A glutamate with hydrophobic neighbors sits on a helix at the binding site of this target, the ParE toxin of the type II toxin-antitoxin system parDE from Opitutae. The binder is a nanobody, numbered sequentially along its chain. All structures and binding effects here come from computation, with no experimental measurement.

Target: MRIILRREAEIELIAAAQYYESIRPGLGAAFLNEAENAFGALVQFPAQWRVIQANVRRGLLRRFPYAFYYWEKIPREELEILSISHSKRHPLYWISRHES

Starting nanobody: QVQLVESGGGVVQTGDSLMLSCTVSGHTFGIFYMGWFRQTPRKQREFVAAISWRSGSTIYGNSVKGRFTVSRDNAKNMVYLRMNSLKPEDTAVYFCAVSEAYTLKRGAPESYDYWGQGTQVTVSS

Backbone model:
């Protein structure tokens, strides 16, 4: 099982890390490490988060108020991260990414 | 497509230091890991080091830990391998590799999607 990021999700991840780094040196790196730890858990337990729309699941980071949205790309045995956003953002703001 | 070009190889003496560079060109979004591997005629490809492109976290093969340092420059799309205290056993072709996916097996060659052509490092006794 492998985790890949949609380009929009990569942009969002980097923007969040830059934001946290601007608050305190090293906090952006901590955010990125937290995201990588969440991806490690997904590789082991890809269905641990409930489906919220169609075949897309919503996970939460432990230490940061951020959600990530993902789905399984069959038959490639890959999980694609469609988006990473603040947990209060509208839960379906990414929907057009999944349909394209 | 992603293209990788290694440079900095050469012939050095036991105890010397050497720095390898790997230039990444083409589409570079989605990179998770940059890795260094090495190969000798008698052995399978050996993991040397890897760095997470975004977080900068590193892992090393046991035979090089403490002597080699992997680093990256995201602005220049480069990854480096600084090799200190070189030994004849370090003689090999060194390959740069890129993974566009997260996996738990960062030291496995099959986890990497793109490979460079390699650069020769020869350590004389």
């Amino acid at each position: 099982m492998r985790i890949i990021l949609r380009r929009e999700a990569e942009i969002e991840l980097i923007a969040a890390a830059q934001y946290y780094e601007s608050i305190r040196p090293g906090l952006g790196a901590a955010f990125l490490n937290e995201a990588e730890n969440a991806f490690g858990a997904l590789v082991q337990f890809p269905a641990q988060w409930r489906v919220i729309q169609a075949n897309v699941r919503r996970g939460l980071l432990r230490r940061f108020p951020y959600a990530f949205y993902y789905w399984e790309k069959i038959p490639r045995e890959e999980l694609e991260i469609l988006s990473i956003s603040h947990s209060k953002r509208h839960p379906l703001y990414w929907i057009s990414r999944h349909e394209s | 497509q992603v293209q990788l070009v290694e440079s900095g190889g050469g012939v050095v003496q036991t105890g010397d230091s050497l720095m390898l560079s790997c230039t990444v060109s083409g589409h570079t979004f989605g990179i998770f890991y940059m890795g260094w591997f090495r190969q000798t005629p008698r052995k399978q490809r050996e993991f040397v080091a890897a760095i997470s492109w975004r977080s900068g976290s590193t892992i090393y093969g046991n035979s090089v830990k403490g002597r080699f340092t992997v680093s990256r420059d995201n602005a220049k799309n480069m990854v480096y391998l600084r090799m200190n205290s070189l030994k004849p056993e370090d003689t090999a072709v060194y390959f740069c590799a890129v993974s566009e996916a997260y996996t738990l097996k960062r030291g496995a060659p099959e986890s990497y999607d793109y490979w460079g052509q390699g650069t020769q490092v020869t350590v004389s006794s």

That glutamate is E10. The site also includes a strand, R2 to L5, and a helical face running from L32 to Q44. Substitutions are always in the binder, and the residues they contact belong to the target. Each trial is compared with the working design, the best so far.

Q: In CDR3, L104 rests on target V43 and Q44, and D113 forms a salt bridge with target R2. What do L104S and D113I do together?

A: Predicted binding is weaker, and no reliable pose emerges. Serine offers less hydrophobic surface and isoleucine cannot pair with arginine, so either could be responsible. The starting design stays.

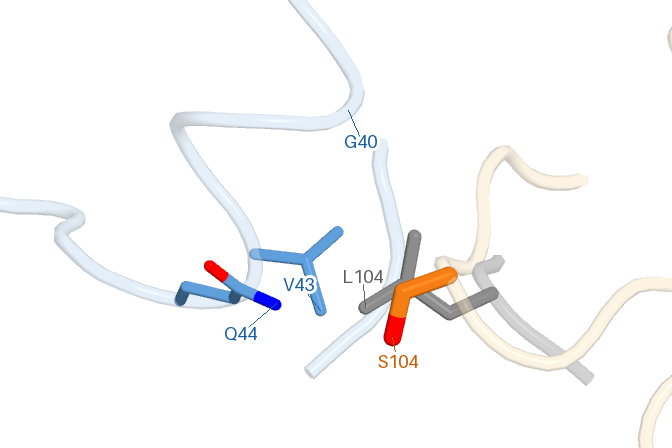
L104S near target G40, V43 and Q44, with the old side chain gray, the new one orange and target residues blue. These views use one predicted model apiece and draw its polar contacts as dashes; the discussion ignores those that don't recur across predictions.

Q: E100 in CDR3 only grazes target R2, I3 and I4. How does E100Y fare?

A: It is favored by the calculation and joins the working design. Y100 merely brushes I3 and I4, so the contacts do not explain the gain.

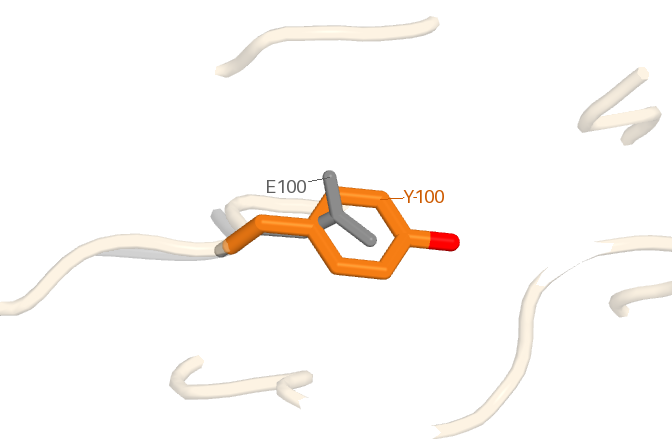
E100Y, with no target residue near enough to draw.

Q: Y102 in CDR3 makes a backbone-to-backbone hydrogen bond with target I3 and packs against I3, F39, G40 and V43. What if Y102L is combined with Y100V, at the lightly touching position nearby?

A: The pair is disfavored and dropped. V100 remains marginal. L102 keeps the backbone bond and reaches E36 but loses V43, while binder F32 leaves F39 and binder S55 gains packing on L32 and N33. Poorer coverage of F39 and V43 may be the cost, though neither substitution is isolated.

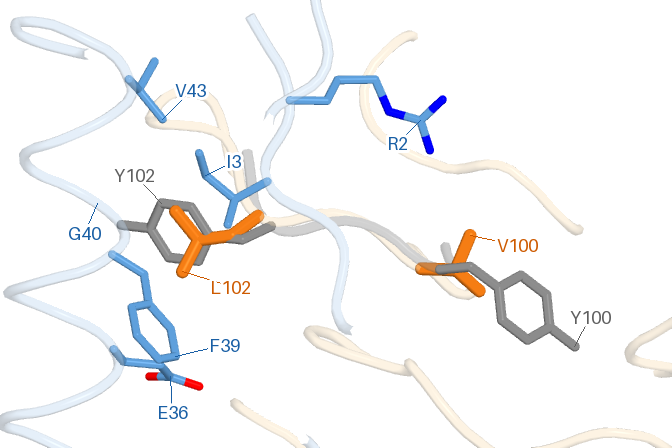
Y102L and Y100V with target R2, I3, E36, F39, G40 and V43.

Q: R54 in CDR2 lies against target E10 in a salt bridge, while A108 in CDR3 has no steady contact. What follows from R54Y with A108S?

A: Predicted binding is stronger, and both are carried forward. Y54 hydrogen-bonds to E10 and packs on L5, E10 and L13, and binder F32 picks up I4. Tyrosine plausibly serves both the acid and its hydrophobic neighbors. S108 makes no lasting contact, but its share cannot be separated out.

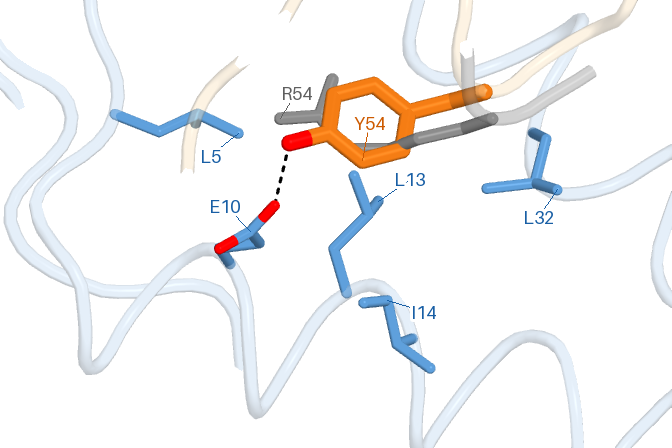
R54Y among target L5, E10, L13, I14 and L32.

Q: What happens when L104I changes the leucine on target V43 and Q44, and D113K changes the partner of target R2?

A: The calculation strongly disfavors the pair and finds no dependable pose. Lysine would put a positive charge beside R2, a likely problem, although isoleucine's different branching may also matter. Neither is kept.

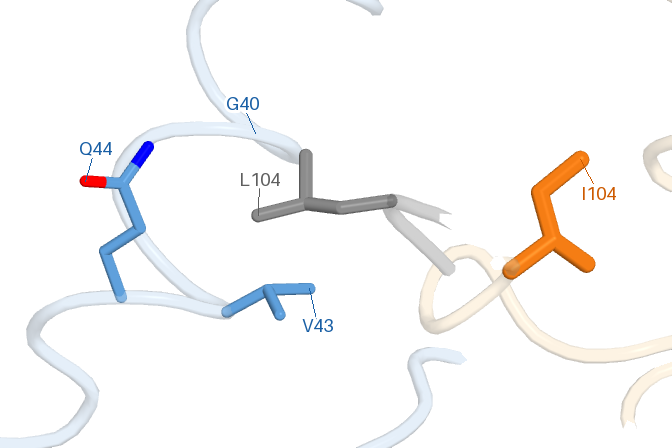
L104I overlaid on the earlier pose, with target G40, V43 and Q44.

Q: Y102 now lies against target I3, E36, F39, G40 and V43, with its backbone bonded to I3. Can Y102M take over?

A: It is predicted to be very damaging and is discarded. The binder adopts a different pose, with M102 on L13, A35, E36 and F39 and no backbone bond to I3. The tyrosine ring may help hold the loop against the strand.

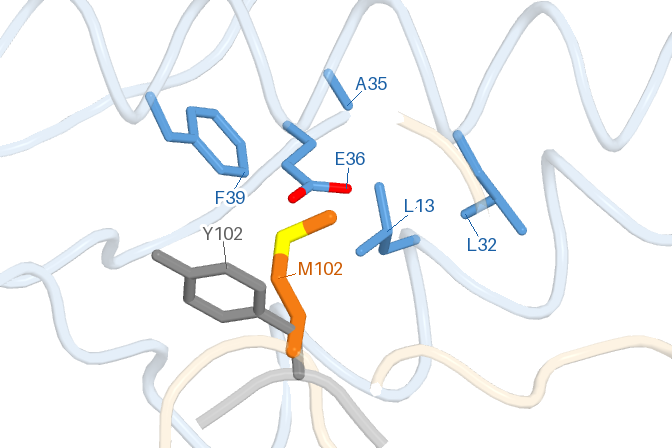
Y102M with target L13, L32, A35, E36 and F39, the old binder overlaid on the new pose.

Q: What about Y102E, at the same position between the target's I3 and its F39 helix?

A: Predicted binding is much weaker, with no trustworthy pose, so tyrosine stays. A carboxylate probably suits this largely nonpolar patch poorly, especially with E36 nearby.

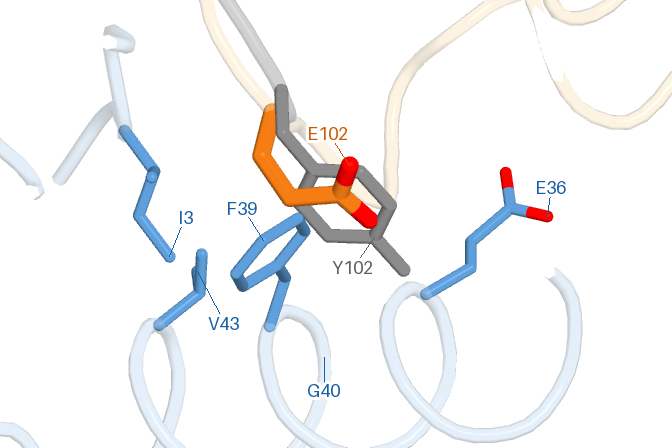
Y102E overlaid on the earlier pose, with target I3, E36, F39, G40 and V43.

Q: D113 pairs with target R2. What is the effect of D113Q alone?

A: It is strongly disfavored by the calculation, and the pose becomes uncertain. Glutamine is polar but longer and uncharged, which suggests that the salt bridge matters. D113 is retained.

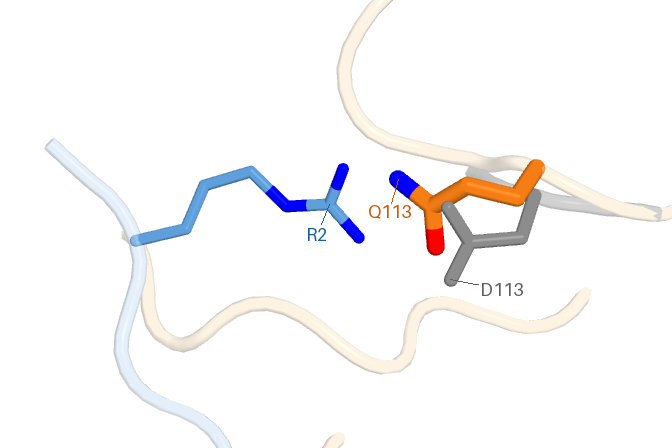
D113Q overlaid on the earlier pose, beside target R2.

Q: S55 in CDR2 touches target N33 and hydrogen-bonds to E36, while Y102 spans I3 and the F39 helix. How do S55Q and Y102W perform?

A: Together they are predicted to be highly damaging, and both are dropped. Q55 packs on N33 and E36, but its hydrogen bond moves to N33. W102 keeps the backbone bond yet stops packing on I3 and E36. Binder T103 loses R2 and binder L104 loses Q44, so the added bulk at either position may unsettle the fit.

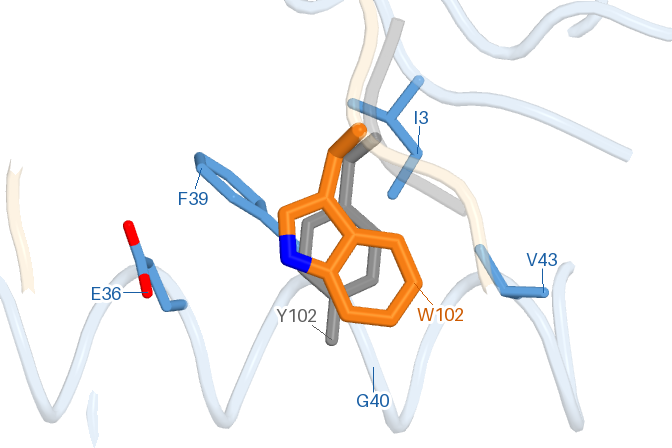
Y102W with target I3, E36, F39, G40 and V43.

Q: F29 in CDR1 packs against target R7. What does F29I do?

A: Predicted binding is far weaker, so F29 remains. I29 still touches R7, leaving the loss unexplained by contacts alone. A flat aromatic ring may lie against arginine better than a branched aliphatic group.

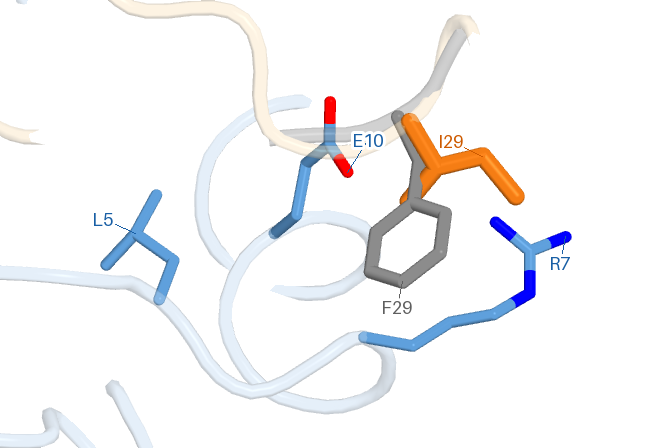
F29I near target L5, R7 and E10.

Q: Y100 skims target I3 and I4, and Y102 covers I3 and the F39 helix. What comes of Y100G with Y102N?

A: The pair is heavily disfavored, yields no credible pose and is set aside. Glycine may loosen CDR3, while asparagine offers little nonpolar surface. Their effects cannot be told apart.

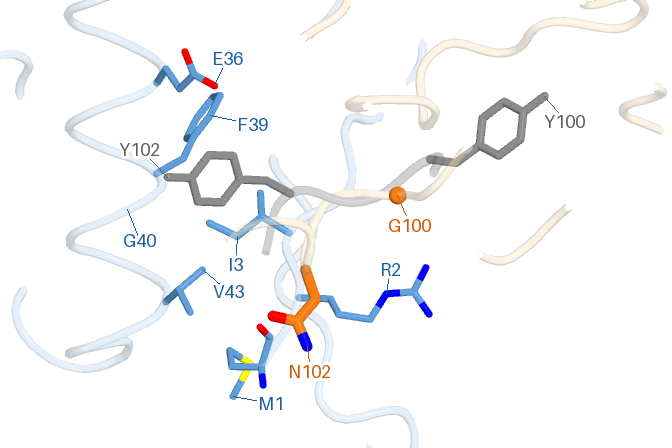
Y102N and Y100G overlaid on the earlier pose, with target M1, R2, I3, E36, F39, G40 and V43.

Q: G30 in CDR1 hydrogen-bonds through its backbone to target E10, and L104 sits on V43 and Q44. How do G30E and L104Y fare?

A: Predicted binding is much weaker, and neither is adopted. E30 keeps that bond, packs on R7 and bonds to its backbone, but brings negative charge close to E10. Y104 keeps V43 and Q44 and adds packing and a hydrogen bond at the G40 backbone. Repulsion may outweigh the new contacts, although the tyrosine could also be at fault.

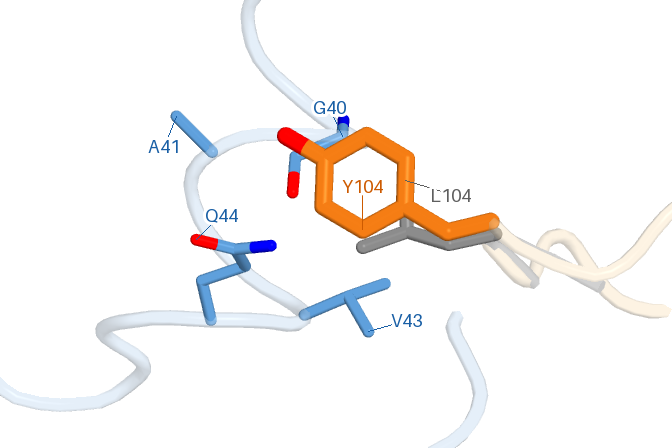
L104Y with target G40, A41, V43 and Q44.

Q: Y54 packs on target L5, E10 and L13 and hydrogen-bonds to E10. What does Y54L change?

A: The calculation disfavors it, so Y54 stays. Leucine contacts I14 and L32 instead and cannot bond to E10 through its side chain. Hydrophobicity alone appears insufficient here.

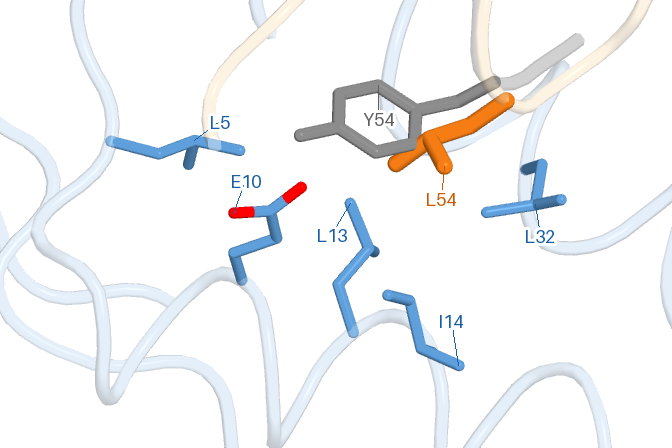
Y54L among target L5, E10, L13, I14 and L32.

Q: S55 touches target N33 and donates a hydrogen bond to E36. What is the result of S55G?

A: Predicted binding is weaker, and serine is kept. G55 only grazes L32, N33 and E36. The missing hydroxyl probably accounts for the loss, perhaps along with extra loop flexibility.

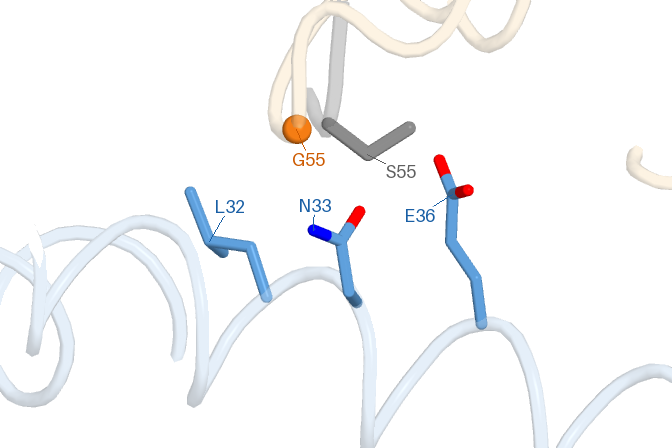
S55G near target L32, N33 and E36.

Q: S57 in CDR2 makes only glancing contact with target E36, and D113 pairs with R2. What about S57G with D113K?

A: This is predicted to be very damaging, gives no reliable pose and is not retained. S57G is not isolated, but the result fits the other trials that remove the acid facing R2.

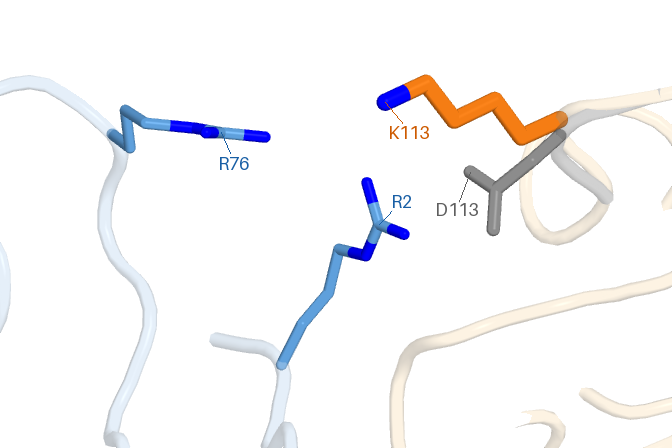
D113K overlaid on the earlier pose, with target R2 and R76.

Q: W53 in CDR2 has no steady contact with the target. What does W53R do?

A: It is predicted to be advantageous and enters the working design. R53 forms a salt bridge with E10, the likely source of the gain, while Y54 keeps its own bond to that acid. Binder F32 trades I4 for E36, binder S55 adds a backbone hydrogen bond to E36, and binder T103 loses R2.

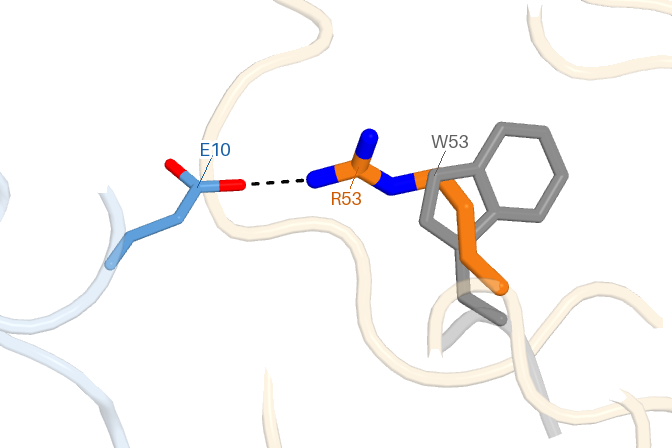
W53R beside target E10.

Q: Y54 engages target L5, E10 and L13, and Y102 engages I3, F39, G40 and V43. How do Y54K and Y102H fare together?

A: The calculation strongly disfavors them, with no convincing pose, and both tyrosines stay. Lysine could pair with E10 but lacks a ring to cover the leucines, and histidine is smaller and more polar than tyrosine. Either could be the cause.

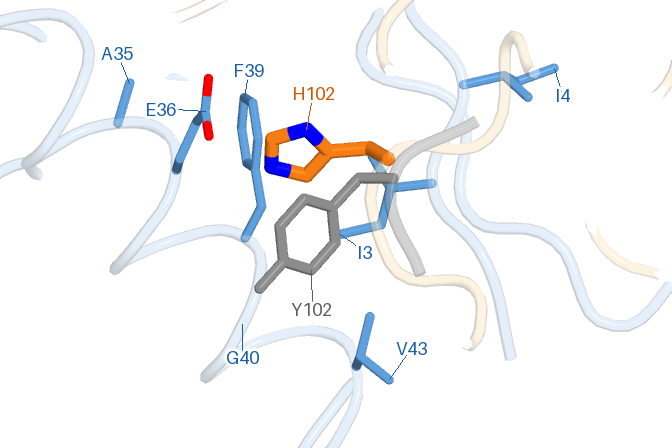
Y102H overlaid on the earlier pose, with target I3, I4, A35, E36, F39, G40 and V43.

The best design overall carries W53R, R54Y, E100Y and A108S. Its predicted binding is much stronger than that of the start, and its interface is modelled with confidence.

Final nanobody: QVQLVESGGGVVQTGDSLMLSCTVSGHTFGIFYMGWFRQTPRKQREFVAAISRYSGSTIYGNSVKGRFTVSRDNAKNMVYLRMNSLKPEDTAVYFCAVSYAYTLKRGSPESYDYWGQGTQVTVSS

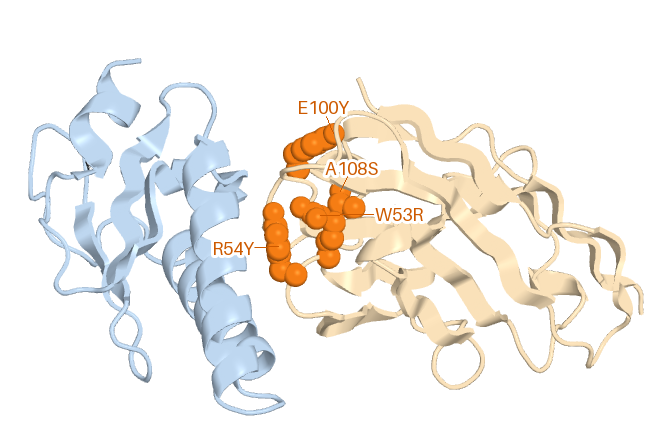
The final complex, with the target pale blue, the binder pale orange and side chains that differ from the start as orange spheres.

The predictions favor a binder that surrounds target E10 with complementary partners: arginine at 53, the backbone of G30, and a tyrosine at 54 that also covers L5 and L13. They favor phenylalanine at 29 against R7 and a small hydroxyl at 55, which joins binder S52 in bonding to E36. In CDR3, they favor aspartate at 113 opposite R2 and tyrosine at 102, bonded to the I3 backbone and packed on F39, G40 and V43. Tyrosine at 100 is preferred to glutamate for unclear reasons. Binder F32 on L5 and F39, and L104 on V43 and Q44, add nonpolar contact, though neither was tested alone.

The calculations argue against removing the acid at 113 or replacing the rings at 29, 54 and 102. On the weaker evidence of paired substitutions, they also discourage a negative charge beside E10 and extra bulk at 55.